# Shaping a minibinder interface against ErfK/SrfK

The target was the putative L,D-transpeptidase ErfK/SrfK from Rhodobacterales.

Target sequence: MAFSRRSLLQGLAAGTATLAAPSIVLANSGPDWKPYFDRIDQGGLHVSTTERKVTYWTPGGHFHRRMPTAIPRTEELTRRGRTEIVRKRAAPSWNPTPDMLRRDPNLQGTPGGHPDNPLGSHALYFDWTYYAIHGTNDPSSVGEAASSGCFRLHAEDIAFLYFTVPVGTPVLVT

Starting binder sequence: MDIADLLNDEDALDEFLEEQGVVEAAVSGADLEAFKKLMRRVLRQAREQITNAGQARQVRDAMEYFIRQFRRQSRRRRR

Backbone model:
């Protein structure tokens, strides 16, 4: 489903003079949470590996934000299904996974806040070991099939989720 | 009004929202209460999470995002 980014002013004036062709009717045609969650009282995060988007709905479902994400580079790295946010960190430290260490035994962890830290400024961790939604030190990878399992967001988007998403928020990855 | 004032004064939210153009005259009281509940939750989490001034700006940006969305939703309903 595509939204017109429409303009402006949306929404209002065309309605009066203007039933006939108001391009502004689009303001509330955002995505619906009901295909993904049975209830929304704790909010929800939908990760679409097909669209390469993360959508957050607030508790109660009244508000949302849709953000581009990197996805895992291969199907075998991609875990799908239901999980939840169990922990949030600002300036998260990064450590290589066992698979990364098998491919490069000299990899070292990176402290939180370091410019080379691949998690960027914040992380929201799933109940699935090694899986998270996080920032990135490589913004050009957002929107690409580029990760080893996690979902990378632009800095402004991960900061938004960090401050708005409660621990316990349900997650669906499709 | 800046985020530091909101973090330290629970009554400041109504004034802040009024400055942003969020006023009851436009919509049902239930919609405004749901929006205020969201804003209070964001502020409560921020009190526990902020460690520097850059993060305070990020919290304000998040609130402004939701304010813009709420205002768009409110305008549509008045049609």
């Amino acid at each position: 489903m595509a939204f017109s980014r429409r303009s402006l002013l949306q929404g209002l004036a065309a309605g009066t003079a203007t039933l006939a062709a108001p391009s502004i009717v689009l303001a509330n045609s955002g995505p619906d949470w009901k295909p993904y969650f049975d209830r929304i009282d704790q909010g929800g995060l939908h990760v679409s590996t097909t669209e390469r988007k993360v959508t957050y709905w607030t508790p109660g479902g009244h508000f949302h934000r849709r953000m581009p994400t990197a996805i895992p580079r291969t199907e075998e790295l991609t875990r799908r299904g239901r999980t939840e946010i169990v922990r949030k960190r600002a300036a998260p430290s990064w450590n290589p996974t066992p698979d990364m260490l098998r491919r490069d035994p000299n990899l070292q962890g990176t402290p939180g806040g370091h410019p080379d830290n691949p998690l960027g400024s914040h992380a929201l961790y799933f109940d699935w070991t090694y899986y998270a939604i996080h920032g990135t030190n490589d913004p050009s990878s957002v929107g690409e099939a580029a990760s080893s399992g996690c979902f990378r967001l632009h800095a402004e988007d991960i900061a938004f989720l960090y401050f708005t998403v409660p621990v316990g928020t349900p997650v669906l990855v499709t | 009004m800046d985020i530091a004032d909101l973090l330290n004064d629970e009554d400041a939210l109504d004034e802040f929202l009024e400055e942003q153009g969020v006023v009851e005259a436009a919509v049902s009281g239930a919609d405004l209460e749901a929006f205020k509940k969201l804003m209070r939750r964001v502020l409560r989490q921020a009190r526990e999470q902020i460690t520097n001034a850059g993060q305070a700006r990020q919290v304000r940006d998040a609130m402004e995002y939701f304010i813009r969305q709420f205002r768009r939703q409110s305008r549509r309903r008045r049609r």

All structures and effects on binding described here were computed by a predictive model, not measured in a laboratory.

## The binder's tail and helix 4

R79Q made no appreciable difference to predicted binding. Neither arginine nor glutamine held a steady target contact from this position in the binder's terminal loop. The variant was modelled in a different pose, which the contacts did not explain, and the starting design remained the reference for comparison.

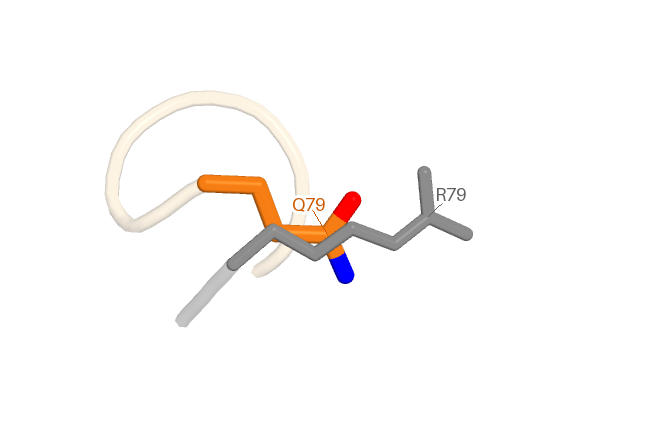
R79Q, with the old binder laid onto the new pose, the old side chain in gray and the new in orange; target residues, blue in close-ups, were too distant to draw. Dashes in these pictures mark polar contacts in a single prediction; the description keeps to bonds found in a majority of the models.

For Q69F, the predicted binding outlook was strongly negative. Binder Gln69, in helix 4, had rested against target Phe63 and His64 and formed a hydrogen bond to the His64 backbone. Phenylalanine touched the same residues but had no polar group to supply that bond. Binder Gln49 and Gln73 also lost their hydrogen bonds to the target, and together these losses probably outweighed a new contact between binder Ala34 and target His62.

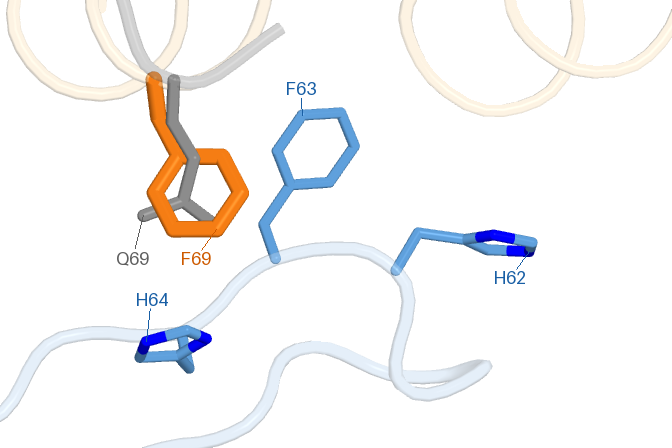
Q69F beside target His62, Phe63 and His64.

With A62W, the binder was predicted to rank far below the reference. Its Ala62 had sat against target Phe160, whereas the tryptophan variant could not be placed on the target with confidence. A likely reading was that helix 4 passed too close to the target here to accept a large indole ring in place of a methyl group.

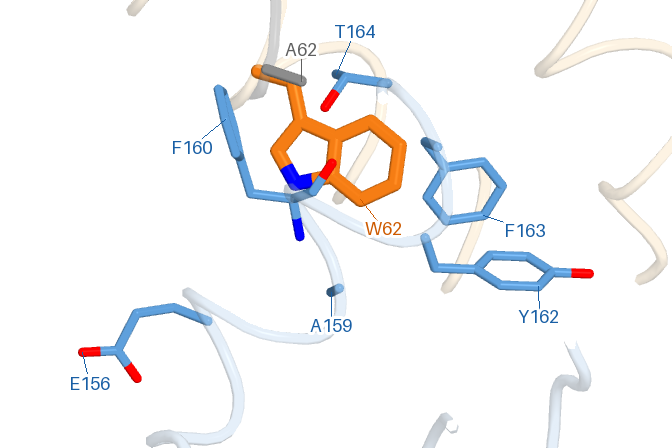
A62W laid onto the earlier design's pose, near target Ala159, Phe160, Phe163 and Thr164.

Against the reference, Y65F roughly tied on predicted binding. Binder Tyr65 had lain against target Arg65 and Phe160 while hydrogen bonding to the His64 backbone. Removing the hydroxyl removed the bond and shifted the pose, but the ring kept both packing partners, suggesting that it mattered more than the hydroxyl. The reference retained tyrosine.

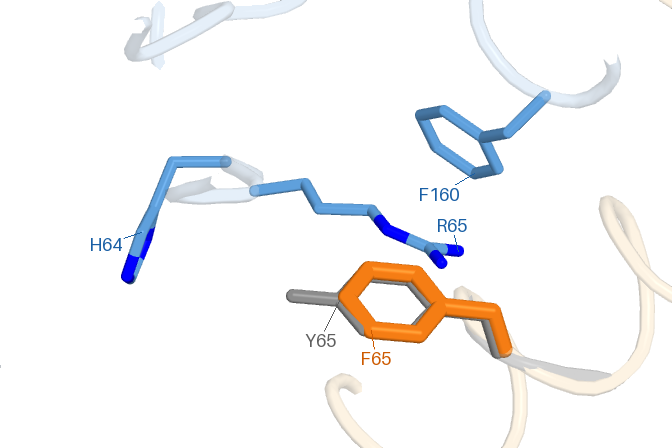
Y65F with target His64, Arg65 and Phe160.

Q55W made predicted binding much weaker. Binder Gln55, early in helix 4, had touched target Phe163, but the variant had no reliable binding arrangement from which to read new contacts. Tryptophan may have been too bulky for this position, even with an aromatic neighbor on offer.

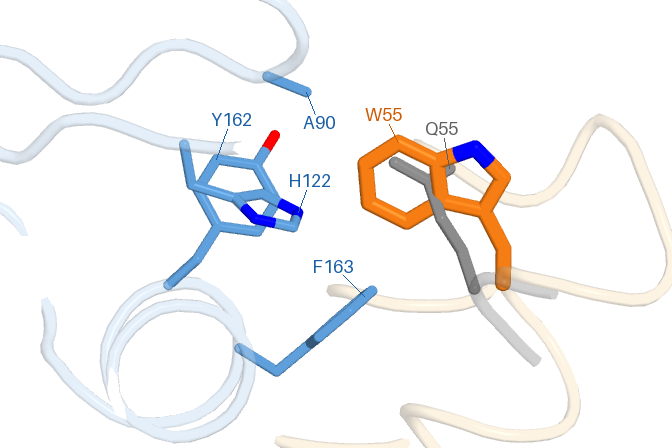
Q55W near target Ala90, His122, Tyr162 and Phe163.

## The two ends of the helix 3 contact surface

The computed binding outlook for F35L was positive, and this variant became the reference. Both phenylalanine and leucine at binder position 35, in helix 3, leaned on target Phe63. Elsewhere, binder Ala34 gained contact with target His62, binder Gln73 lost contact with target Phe63, and binder Gln49 lost its hydrogen bonds to target Lys88 and the Tyr162 backbone. These contacts did not readily explain the gain, although the smaller, branched leucine may have fitted better beside Phe63.

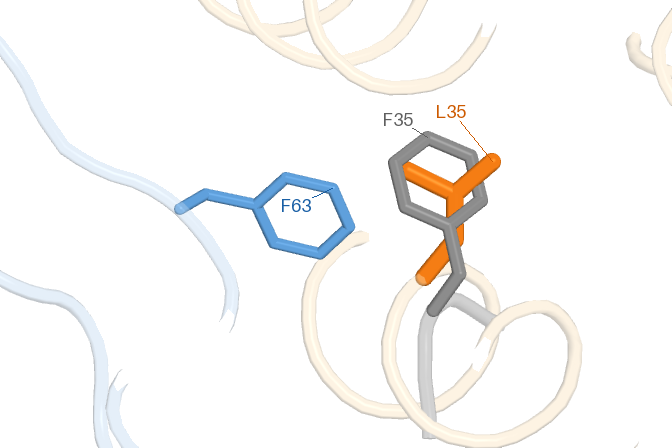
F35L next to target Phe63.

With Q49L added, the binder was predicted to rank above the reference, so F35L/Q49L was carried forward. Binder Gln49, farther along helix 3, had been lying against target Tyr162 and Phe163 without its former hydrogen bonds. Leucine met the same residues with a nonpolar side chain, plausibly a better match for aromatic surfaces than an amide with no target partner. Binder Gln45 also gained a hydrogen bond to target Lys88, and binder Gln73 regained contact with target Phe63.

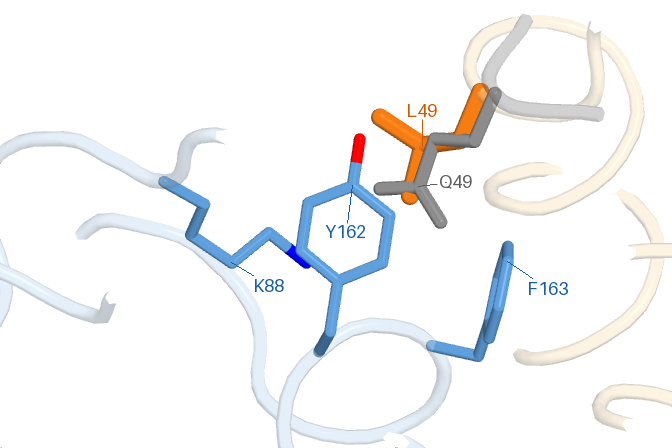
Q49L among target Lys88, Tyr162 and Phe163.

Compared with this new reference, A34I likely tied on modelled binding. Alanine at this helix 3 position already touched target His62, and isoleucine did the same. The extra carbon atoms found no new partner, and the change was not kept.

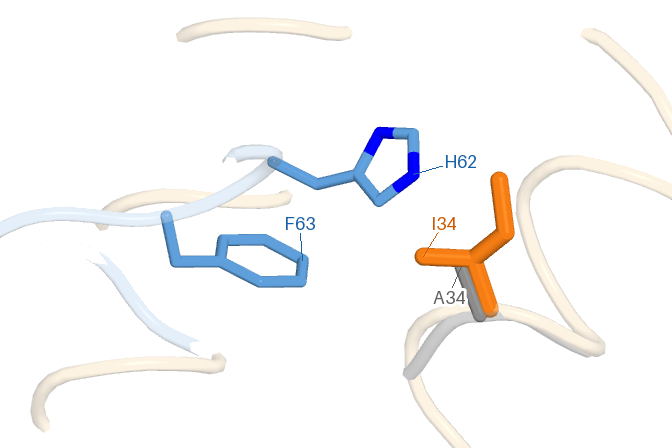
A34I beside target His62 and Phe63.

## The middle and end of helix 4

Y65I made predicted binding weaker. Like the binder's tyrosine, isoleucine reached target Arg65 and Phe160, but it lacked the hydrogen bond to the His64 backbone. Binder Gln69 gained a hydrogen bond to target His64, while binder Gln73 slipped off target Phe63. Because phenylalanine had given up the same backbone bond without evident cost in the starting design, loss of the flat aromatic ring was the likelier cause. Isoleucine's branching close to the backbone may also have suited this site poorly.

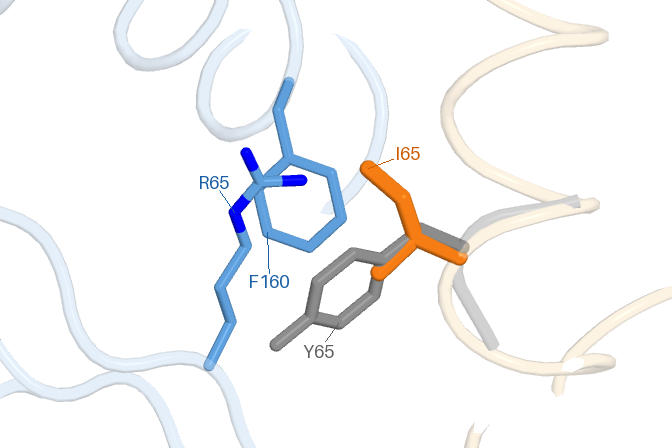
Y65I with target Arg65 and Phe160, the old binder laid onto the new pose.

For R77A, the predicted binding outlook was neutral, and the reference stood. Binder position 77, near the end of helix 4, had no persistent target contact as either arginine or alanine. Removing its positive charge therefore appeared to take little from the interface.

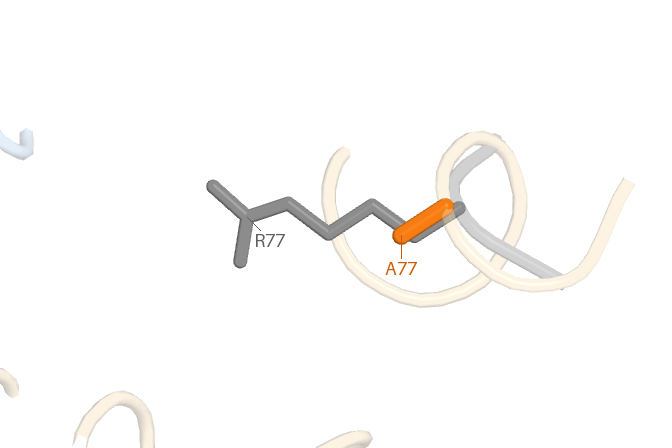
R77A, with no target residue near enough to be drawn.

## The surface around target Phe63 and Phe163

With L35Y, the binder was expected to rank far below the reference. Tyrosine at binder position 35 still touched target Phe63, so the contacts alone did not account for the drop. Since phenylalanine had also fared worse than leucine, a rigid ring may have fitted poorly here, and the hydroxyl could have added the cost of partly burying a polar group.

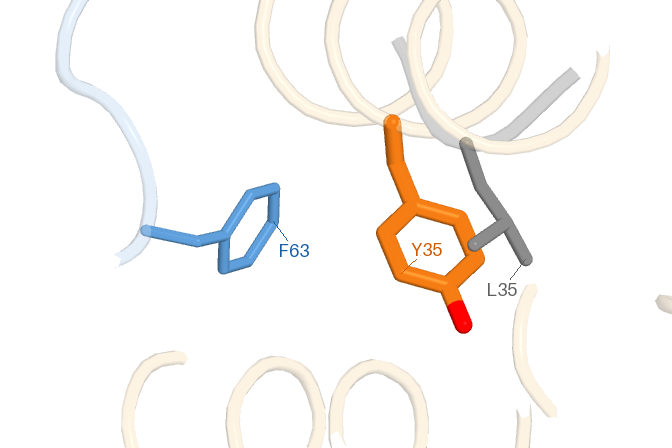
L35Y next to target Phe63.

Against the reference, V42F lost heavily on predicted binding. Binder Val42, in helix 3, had only grazed target Phe163 and Thr164, whereas phenylalanine made full contact with target Thr58 and Thr164. Both threonines were already partners of binder Phe66, so the new ring may have crowded an occupied site. A lightly touching side chain did not necessarily mark room for a larger one.

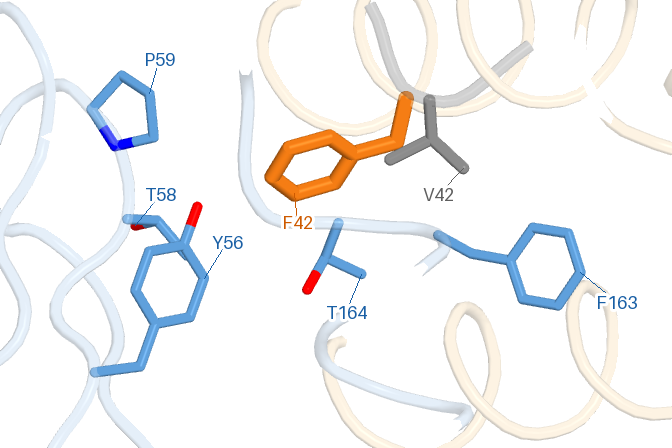
V42F among target Tyr56, Thr58, Pro59, Phe163 and Thr164.

R41I left predicted binding about the same and was not adopted. Arginine and isoleucine at this helix 3 position both rested on target Pro59. That contact probably depended on the hydrocarbon portion of the side chain, which either residue could supply, more than on charge.

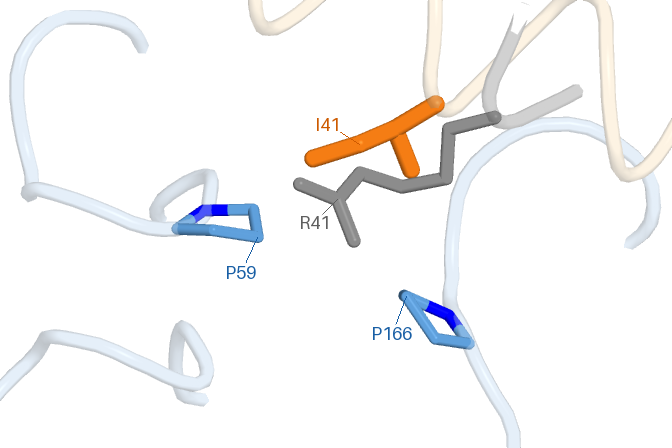
R41I near target Pro59 and Pro166.

The modelled binding outlook for F66L was strongly negative. Binder Phe66, in helix 4, had bridged two stretches of the target, touching Thr58 and Phe63 in one and Phe160 and Thr164 in the other. Leucine kept the phenylalanines but reached neither threonine. The effect spread to helix 3, where binder Leu38, Arg41 and Leu49 lost contact with target Phe63, Pro59 and Phe163, respectively. Binder Asp31 gained a hydrogen bond to target His62, and binder Val42 settled against target Phe163 and Thr164, but these gains apparently could not replace the central ring.

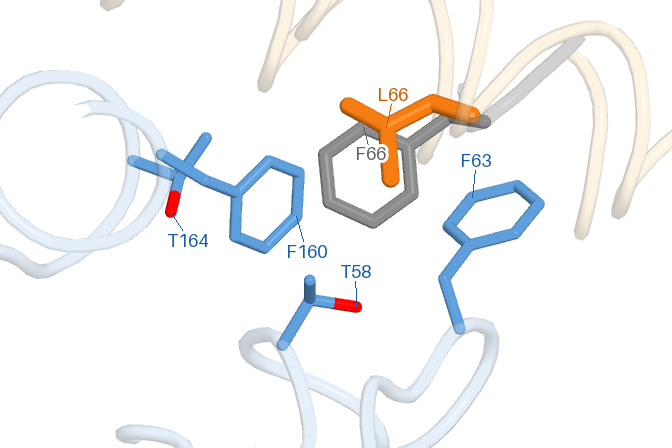
F66L amid target Thr58, Phe63, Phe160 and Thr164.

With L49F, the binder ranked below the reference in predicted binding. Its Leu49 had touched both target Tyr162 and Phe163. Phenylalanine kept Tyr162, hydrogen bonded to it through the binder backbone and reached target Lys88, but it gave up Phe163. Nonpolar contact with both aromatic residues seemed to be worth more than those additions.

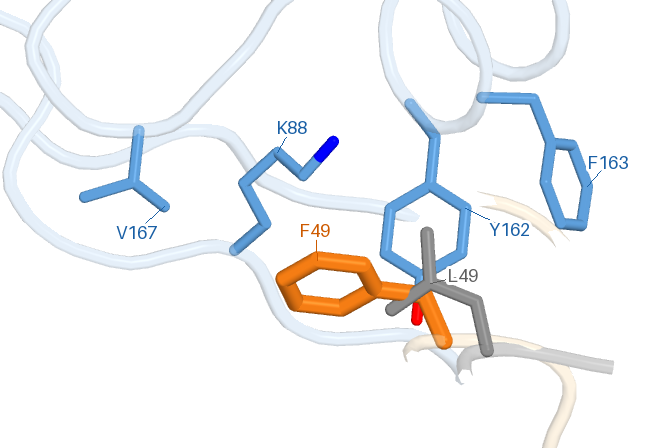
L49F with target Lys88, Tyr162, Phe163 and Val167.

Set against the reference, L35M likely lost on computed binding. Methionine at binder position 35 touched target Phe63 just as leucine had, leaving no change in contacts to explain the result. Its longer, more flexible chain may have cost more to hold in place, and hydrophobicity alone did not appear sufficient here.

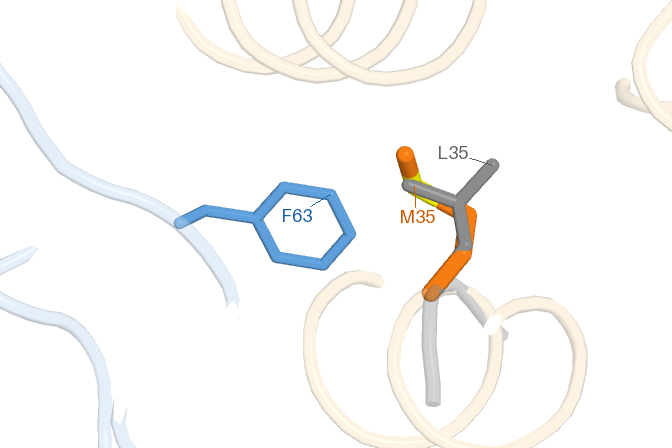
L35M next to target Phe63.

## The interface as a whole

The best design overall was F35L/Q49L, which was predicted to bind far better than the starting design and had a confidently modelled interface.

Final binder sequence: MDIADLLNDEDALDEFLEEQGVVEAAVSGADLEALKKLMRRVLRQARELITNAGQARQVRDAMEYFIRQFRRQSRRRRR

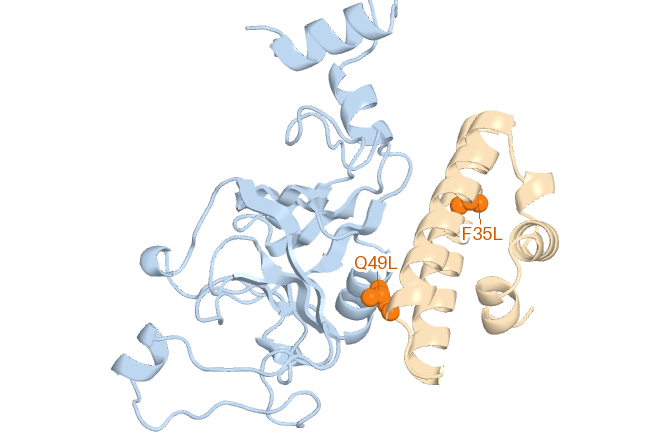
The whole final complex, with the target in pale blue, the binder in pale orange and the side chains changed by F35L/Q49L as orange spheres.

The predictions favored a binder whose helices 3 and 4 covered target Phe63, Phe160, Tyr162 and Phe163 with closely fitted side chains. At the center, binder position 66 called for the reach of phenylalanine, and position 65 did better with an aromatic ring, with or without a hydroxyl. Leucine was the best residue tried at binder position 35, against target Phe63, and at position 49, against target Tyr162 and Phe163. Binder Leu38, Val59 and Phe70 extended this nonpolar surface but were never varied.

Around that core, binder Gln69 and Gln73 hydrogen bonded to the backbone of target His64 and His62, respectively, and binder Gln45 bonded to target Lys88 and the Thr164 backbone. Only Gln69 was tested among these, and the predictions strongly preferred it to phenylalanine. The changes tried at binder positions 34, 41, 77 and 79 mattered little.

Above all, the predictions disfavored added bulk in the binder: tryptophan at 55 or 62, phenylalanine at 42 or 49, and an aromatic ring at 35. They also argued against methionine at 35 and against shrinking Phe66 to leucine. Although the target surface was rich in aromatic residues, its preferred partner in the models matched side-chain size and shape to each site.